Single swaps in an antibody Fv against cobalt-precorrin 5A hydrolase/precorrin-3B C17-methyltransferase

The surface covered by this antibody Fv spans helices, a short stretch of strand and adjoining loops, and mixes hydrophobic patches with charged side chains. It belongs to cobalt-precorrin 5A hydrolase/precorrin-3B C17-methyltransferase from Pseudomonadota, of which the sequence here may be a single domain. All structures and effects come from computational prediction, with nothing measured in a laboratory.

Target sequence: MTGITFDNSRRHVLGLGCERGTPPDEVMALAAEVLSLGGLVPDELAAIASIDGRAGEPAIVEAARHFGVPLLFFSAARLEEETPRLKNPSDIVFSQVGCHGVAESAALAVCGCNAELAVPKIKSAHATAAIARMRLQKE

Starting Fv: VH: QVQLVQSGAEVKKPGASVKVSCKGSGYTFIGYFMHWVRQAPGQRLEWIGEIMVNSRVKKYNQKFKGRVTLTVDISASTAYMELSSLRSEDTAVYYCARGKNFASAGIWGQGTLVTVSS VL: DVVMTQSPLSLPVTPGEPASISCRSSQSLLDIFGISSLNWYLQKPGQSPQLLIYGASKRASGVPDRFSGSGSGTDFTLKISRVEAEDVGVYYCMQSLEYPYTFGQGTKVEIK

Binder residues are marked VH or VL and numbered sequentially along each chain. Each variant makes one swap in the current lead, initially the starting Fv.

The first variant, VH Asn101Arg, replaces a CDR-H3 residue that only grazes target Gly68. The swap is likely a major setback. No reliable pose emerges, so the cause is uncertain, though a long, positive side chain may fit poorly here.

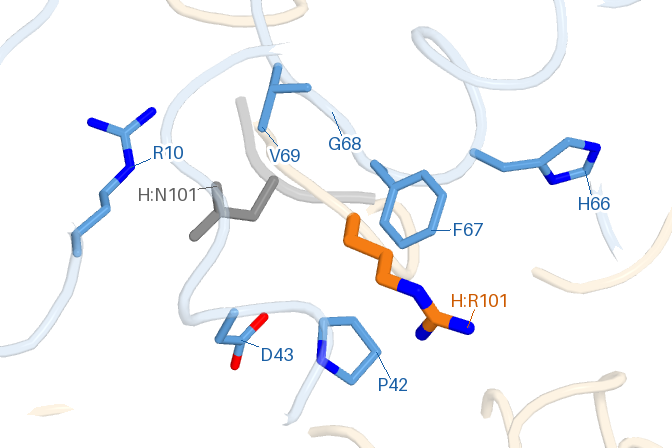
VH Asn101Arg, with the old side chain in gray, the new one in orange and target residues, including His66, Phe67 and Gly68, in blue. Here and below, any dashes link polar atoms that lie close in one sampled model; the text goes by what most predictions agree on, which may be fewer bonds.

VH Ser55Phe alters a CDR-H2 serine that rests against target Ala55. It would seem that this leaves predicted affinity much lower. The complex cannot be modelled with confidence; possibly there is no room for a ring so close to the target loop.

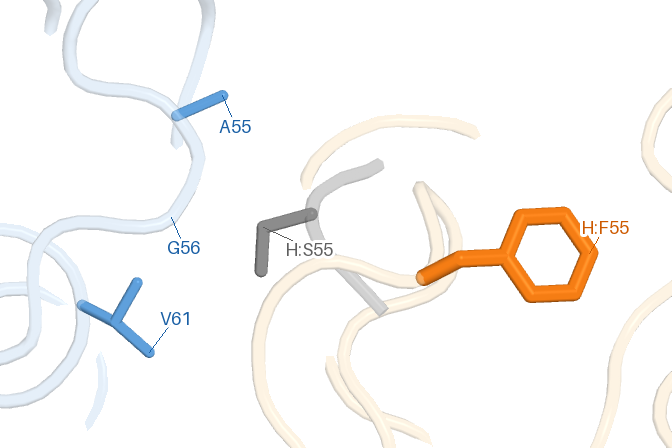
VH Ser55Phe, laid onto the earlier pose, with target Ala55, Gly56 and Val61.

VH Gly31Ala adds a methyl group in CDR-H1, where the glycine forms a backbone-to-backbone hydrogen bond with target Leu71. The predicted effect on binding is strongly positive, and this variant becomes the current lead. Alanine keeps the bond and also packs against target Leu72. The methyl probably buries hydrophobic surface, and may steady the loop against the target strand.

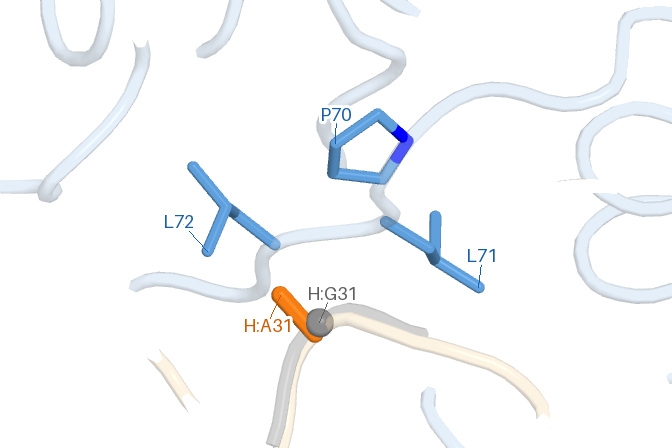
VH Gly31Ala with target Pro70, Leu71 and Leu72.

VL Tyr54Leu changes a framework residue in marginal contact with target Asp43. It is likely a large step backward. No dependable pose is obtained, and the faint original contact does not account for so large a loss.

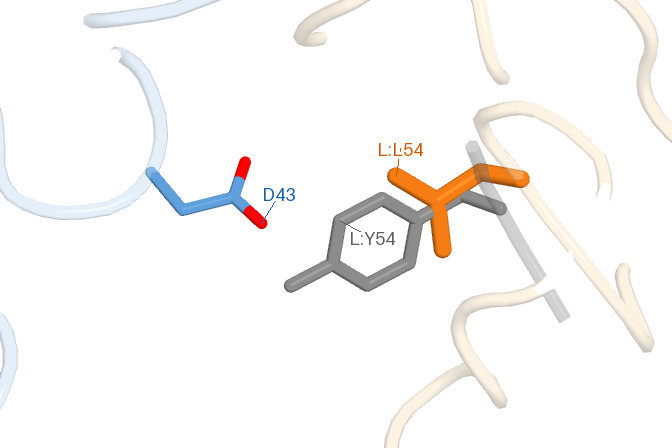
VL Tyr54Leu with target Asp43.

VH Asn101Asp puts a negative charge where, in the current lead, asparagine brushes target Arg65, His66 and Gly68. Modelled affinity appears to end up lower. The aspartate only skims target Arg10 and Gly68, so it may pay the cost of shedding water without gaining a salt bridge.

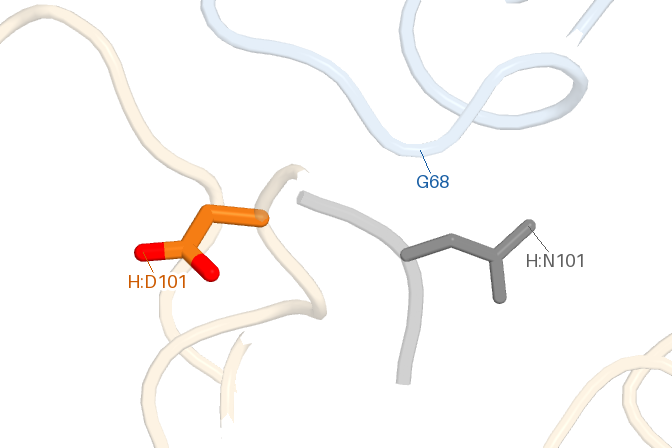
VH Asn101Asp with target Gly68, the old binder laid onto the new pose.

VH Ala31Met lengthens the residue that bonds to the backbone of target Leu71 and touches Leu72. The computed effect on binding is negative. Methionine loses both interactions and lies against target Ile4 and Pro70 instead, suggesting that it displaces the loop from the strand.

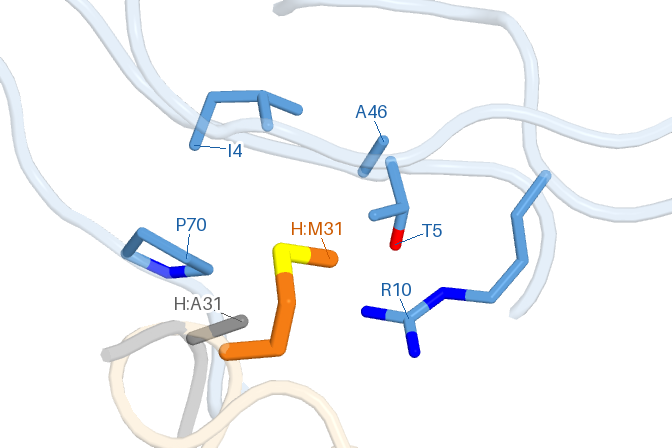
VH Ala31Met with target Ile4, Thr5 and Pro70, the old binder laid onto the new pose.

VH Ala31Lys brings a positive charge to the same site beside target Leu71 and Leu72. This is likely a severe setback. The binder has no trustworthy placement, but a long, charged side chain plausibly suits these nonpolar surroundings poorly.

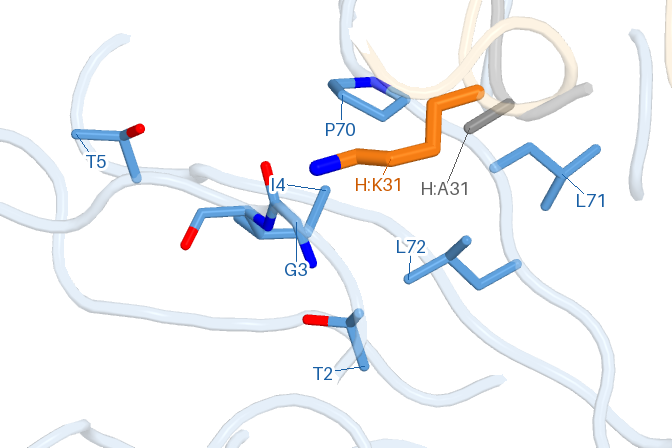
VH Ala31Lys, laid onto the earlier pose, with target Ile4, Pro70, Leu71 and Leu72.

VH Ala31Trp exchanges the methyl on target Leu72 for a bulky aromatic group. It would seem that the swap lowers predicted affinity. Tryptophan retains the bond to target Leu71 and spreads over Thr2, Gly3, Ile4, Pro70 and Leu72. Elsewhere, VH Ala103 and VL Tyr101 gain packing with target Arg65, and VL Ile32 with target Ala32, while VH Thr28 loses its hydrogen bond to target Thr2. The added contacts apparently do not repay the cost of accommodating the ring.

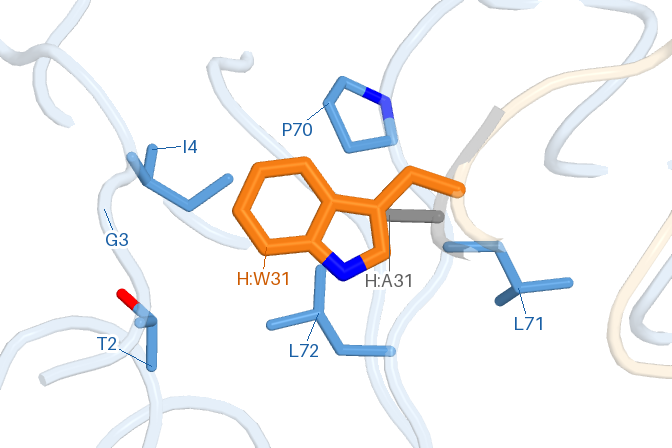
VH Ala31Trp with target Thr2, Gly3, Ile4, Pro70, Leu71 and Leu72.

VH Thr28Tyr replaces the CDR-H1 threonine that hydrogen-bonds to the backbone of target Thr2. The expected effect on binding is neutral, and the current lead is unchanged. Tyrosine leans on target Thr2 and Leu72, perhaps an even trade of a hydrogen bond for packing.

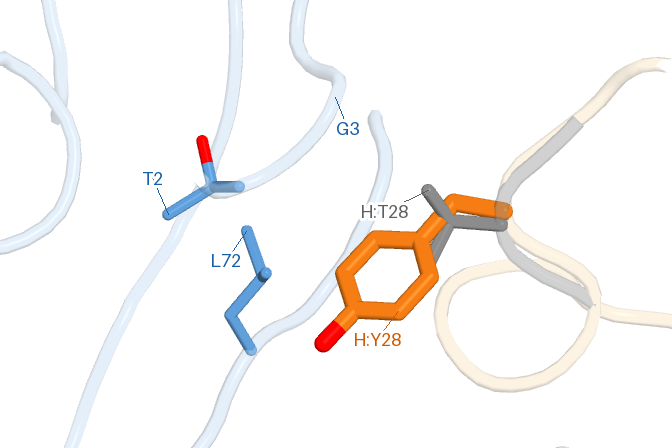
VH Thr28Tyr with target Thr2, Gly3 and Leu72.

VH Ser104Pro changes a CDR-H3 residue with no persistent contact to the target. It is likely a substantial setback. No confident complex results, and contacts offer no explanation; proline may distort the loop by restricting its backbone.

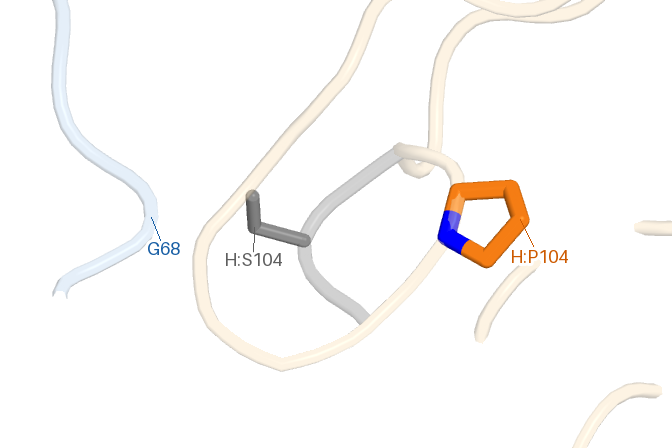
VH Ser104Pro, laid onto the earlier pose, with target Gly68.

VH Met52Phe alters a CDR-H2 residue lying against target Val61 and Leu71. Predicted affinity appears higher, and the swap joins VH Gly31Ala in the current lead. Phenylalanine keeps both contacts and reaches target Phe73, while VH Asn54 gives up its packing there and its hydrogen bond to the target Leu71 backbone. A rigid ring probably fills this hydrophobic patch well enough to outweigh those losses.

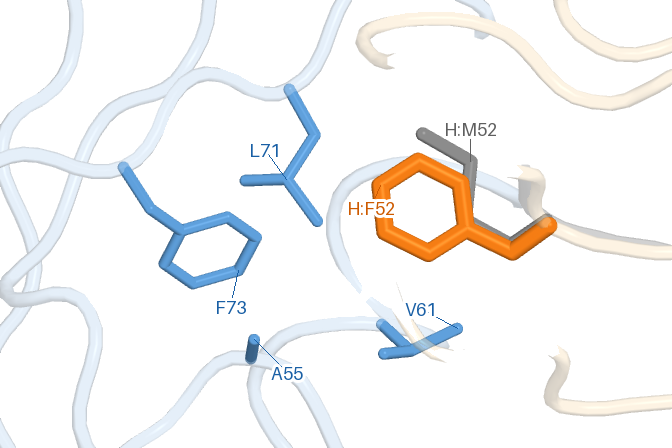
VH Met52Phe with target Ala55, Val61, Leu71 and Phe73.

VH Asn101Arg is next made in this updated background, where the asparagine lightly touches target Gly68. The predicted effect on binding is strongly negative. Again no reliable pose is found. Together with the aspartate result, this suggests a preference for a compact, neutral residue.

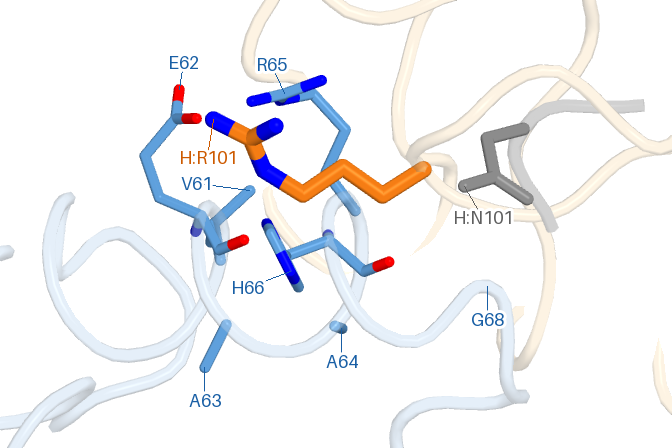
VH Asn101Arg, laid onto the earlier pose, with target Ala64, Arg65, His66 and Gly68.

VH Asn54Phe replaces a CDR-H2 residue that now barely reaches target Ala55 and Phe73. The swap is likely a major loss. The ring packs against both residues, so contacts alone do not explain the result, although it might crowd the nearby VH Phe52.

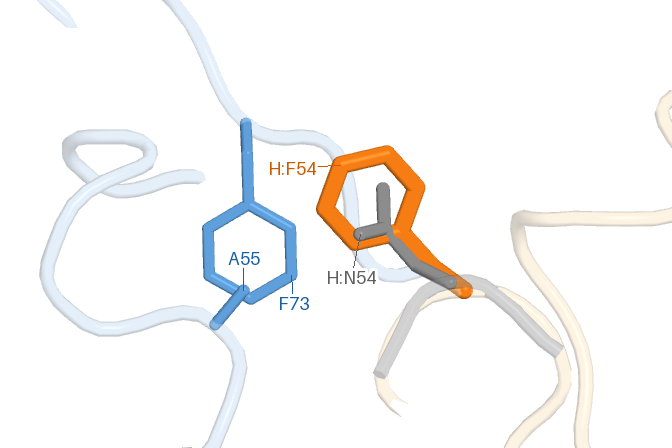
VH Asn54Phe with target Ala55 and Phe73.

VL Tyr99Leu changes a CDR-L3 tyrosine that both hydrogen-bonds to and packs against target Arg65. It would seem that this leaves modelled affinity higher, and the variant becomes the current lead. Leucine keeps only the packing. The hydrogen bond appears dispensable, and the smaller side chain may fit more easily along the nonpolar stem of the arginine.

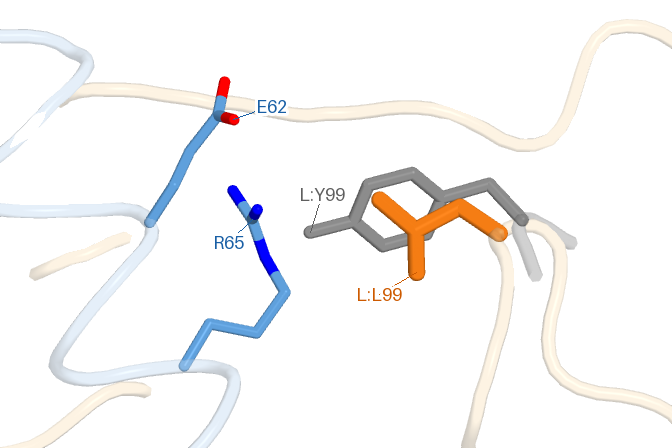
VL Tyr99Leu with target Glu62 and Arg65.

VL Asp31Lys reverses the charge of a CDR-L1 residue that touches and hydrogen-bonds to target His66. The computed effect on binding is sharply negative. Lysine still contacts the histidine but bonds to its backbone, and VL Tyr54 loses the hydrogen bond and packing it now makes with target Asp43. Aspartate is probably the better partner for the histidine ring, and may help keep VL seated.

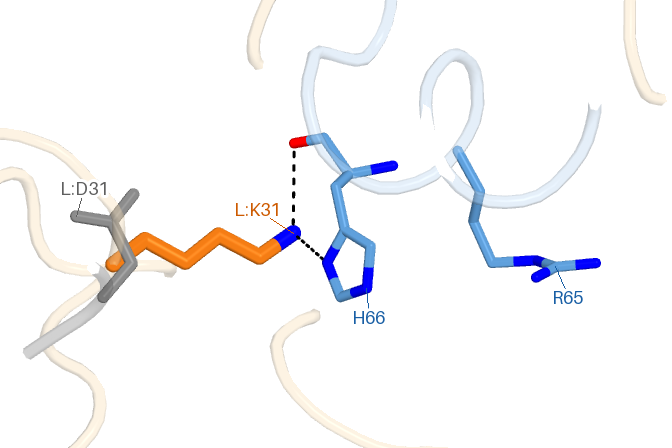
VL Asp31Lys with target Arg65 and His66.

The best design overall combines VH Gly31Ala, VH Met52Phe and VL Tyr99Leu. It has a confidently modelled interface and is predicted to bind far better than the starting Fv.

Final Fv: VH: QVQLVQSGAEVKKPGASVKVSCKGSGYTFIAYFMHWVRQAPGQRLEWIGEIFVNSRVKKYNQKFKGRVTLTVDISASTAYMELSSLRSEDTAVYYCARGKNFASAGIWGQGTLVTVSS VL: DVVMTQSPLSLPVTPGEPASISCRSSQSLLDIFGISSLNWYLQKPGQSPQLLIYGASKRASGVPDRFSGSGSGTDFTLKISRVEAEDVGVYYCMQSLELPYTFGQGTKVEIK

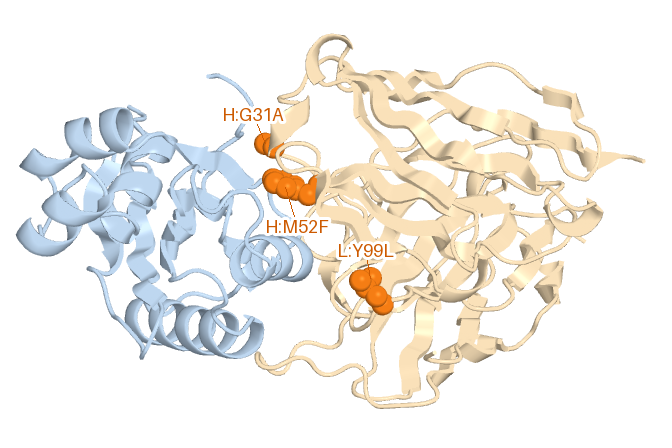
The whole final complex, with the target in pale blue, the binder in pale orange and the side chains that differ from the start as orange spheres.

Along the target strand, the predictions favor a small nonpolar residue at VH 31, where alanine bonds to the backbone of target Leu71 and touches Leu72, and an aromatic ring at VH 52 against target Val61, Leu71 and Phe73. Target Arg65 is held by a salt bridge from VH Glu50 and by packing from VH Phe33 and VL Leu99. VL Phe33 covers a hydrophobic patch formed by target Met28, Ala32, Leu35, Pro42 and Phe67. On the polar side, VL Asp31 pairs with target His66, and VL Tyr54 and Lys58 with target Asp43. The roles of VH Phe33, VH Glu50, VL Phe33 and VL Lys58 rest on modelled contacts alone, since no variant changes them.

The predictions disfavor long or bulky side chains at VH 31, phenylalanine at VH 54 or 55, either charge at VH 101, proline at VH 104, lysine at VL 31 and leucine at VL 54. They favor modest, well-fitting hydrophobic swaps at existing contacts over added bulk that merely touches more of the target.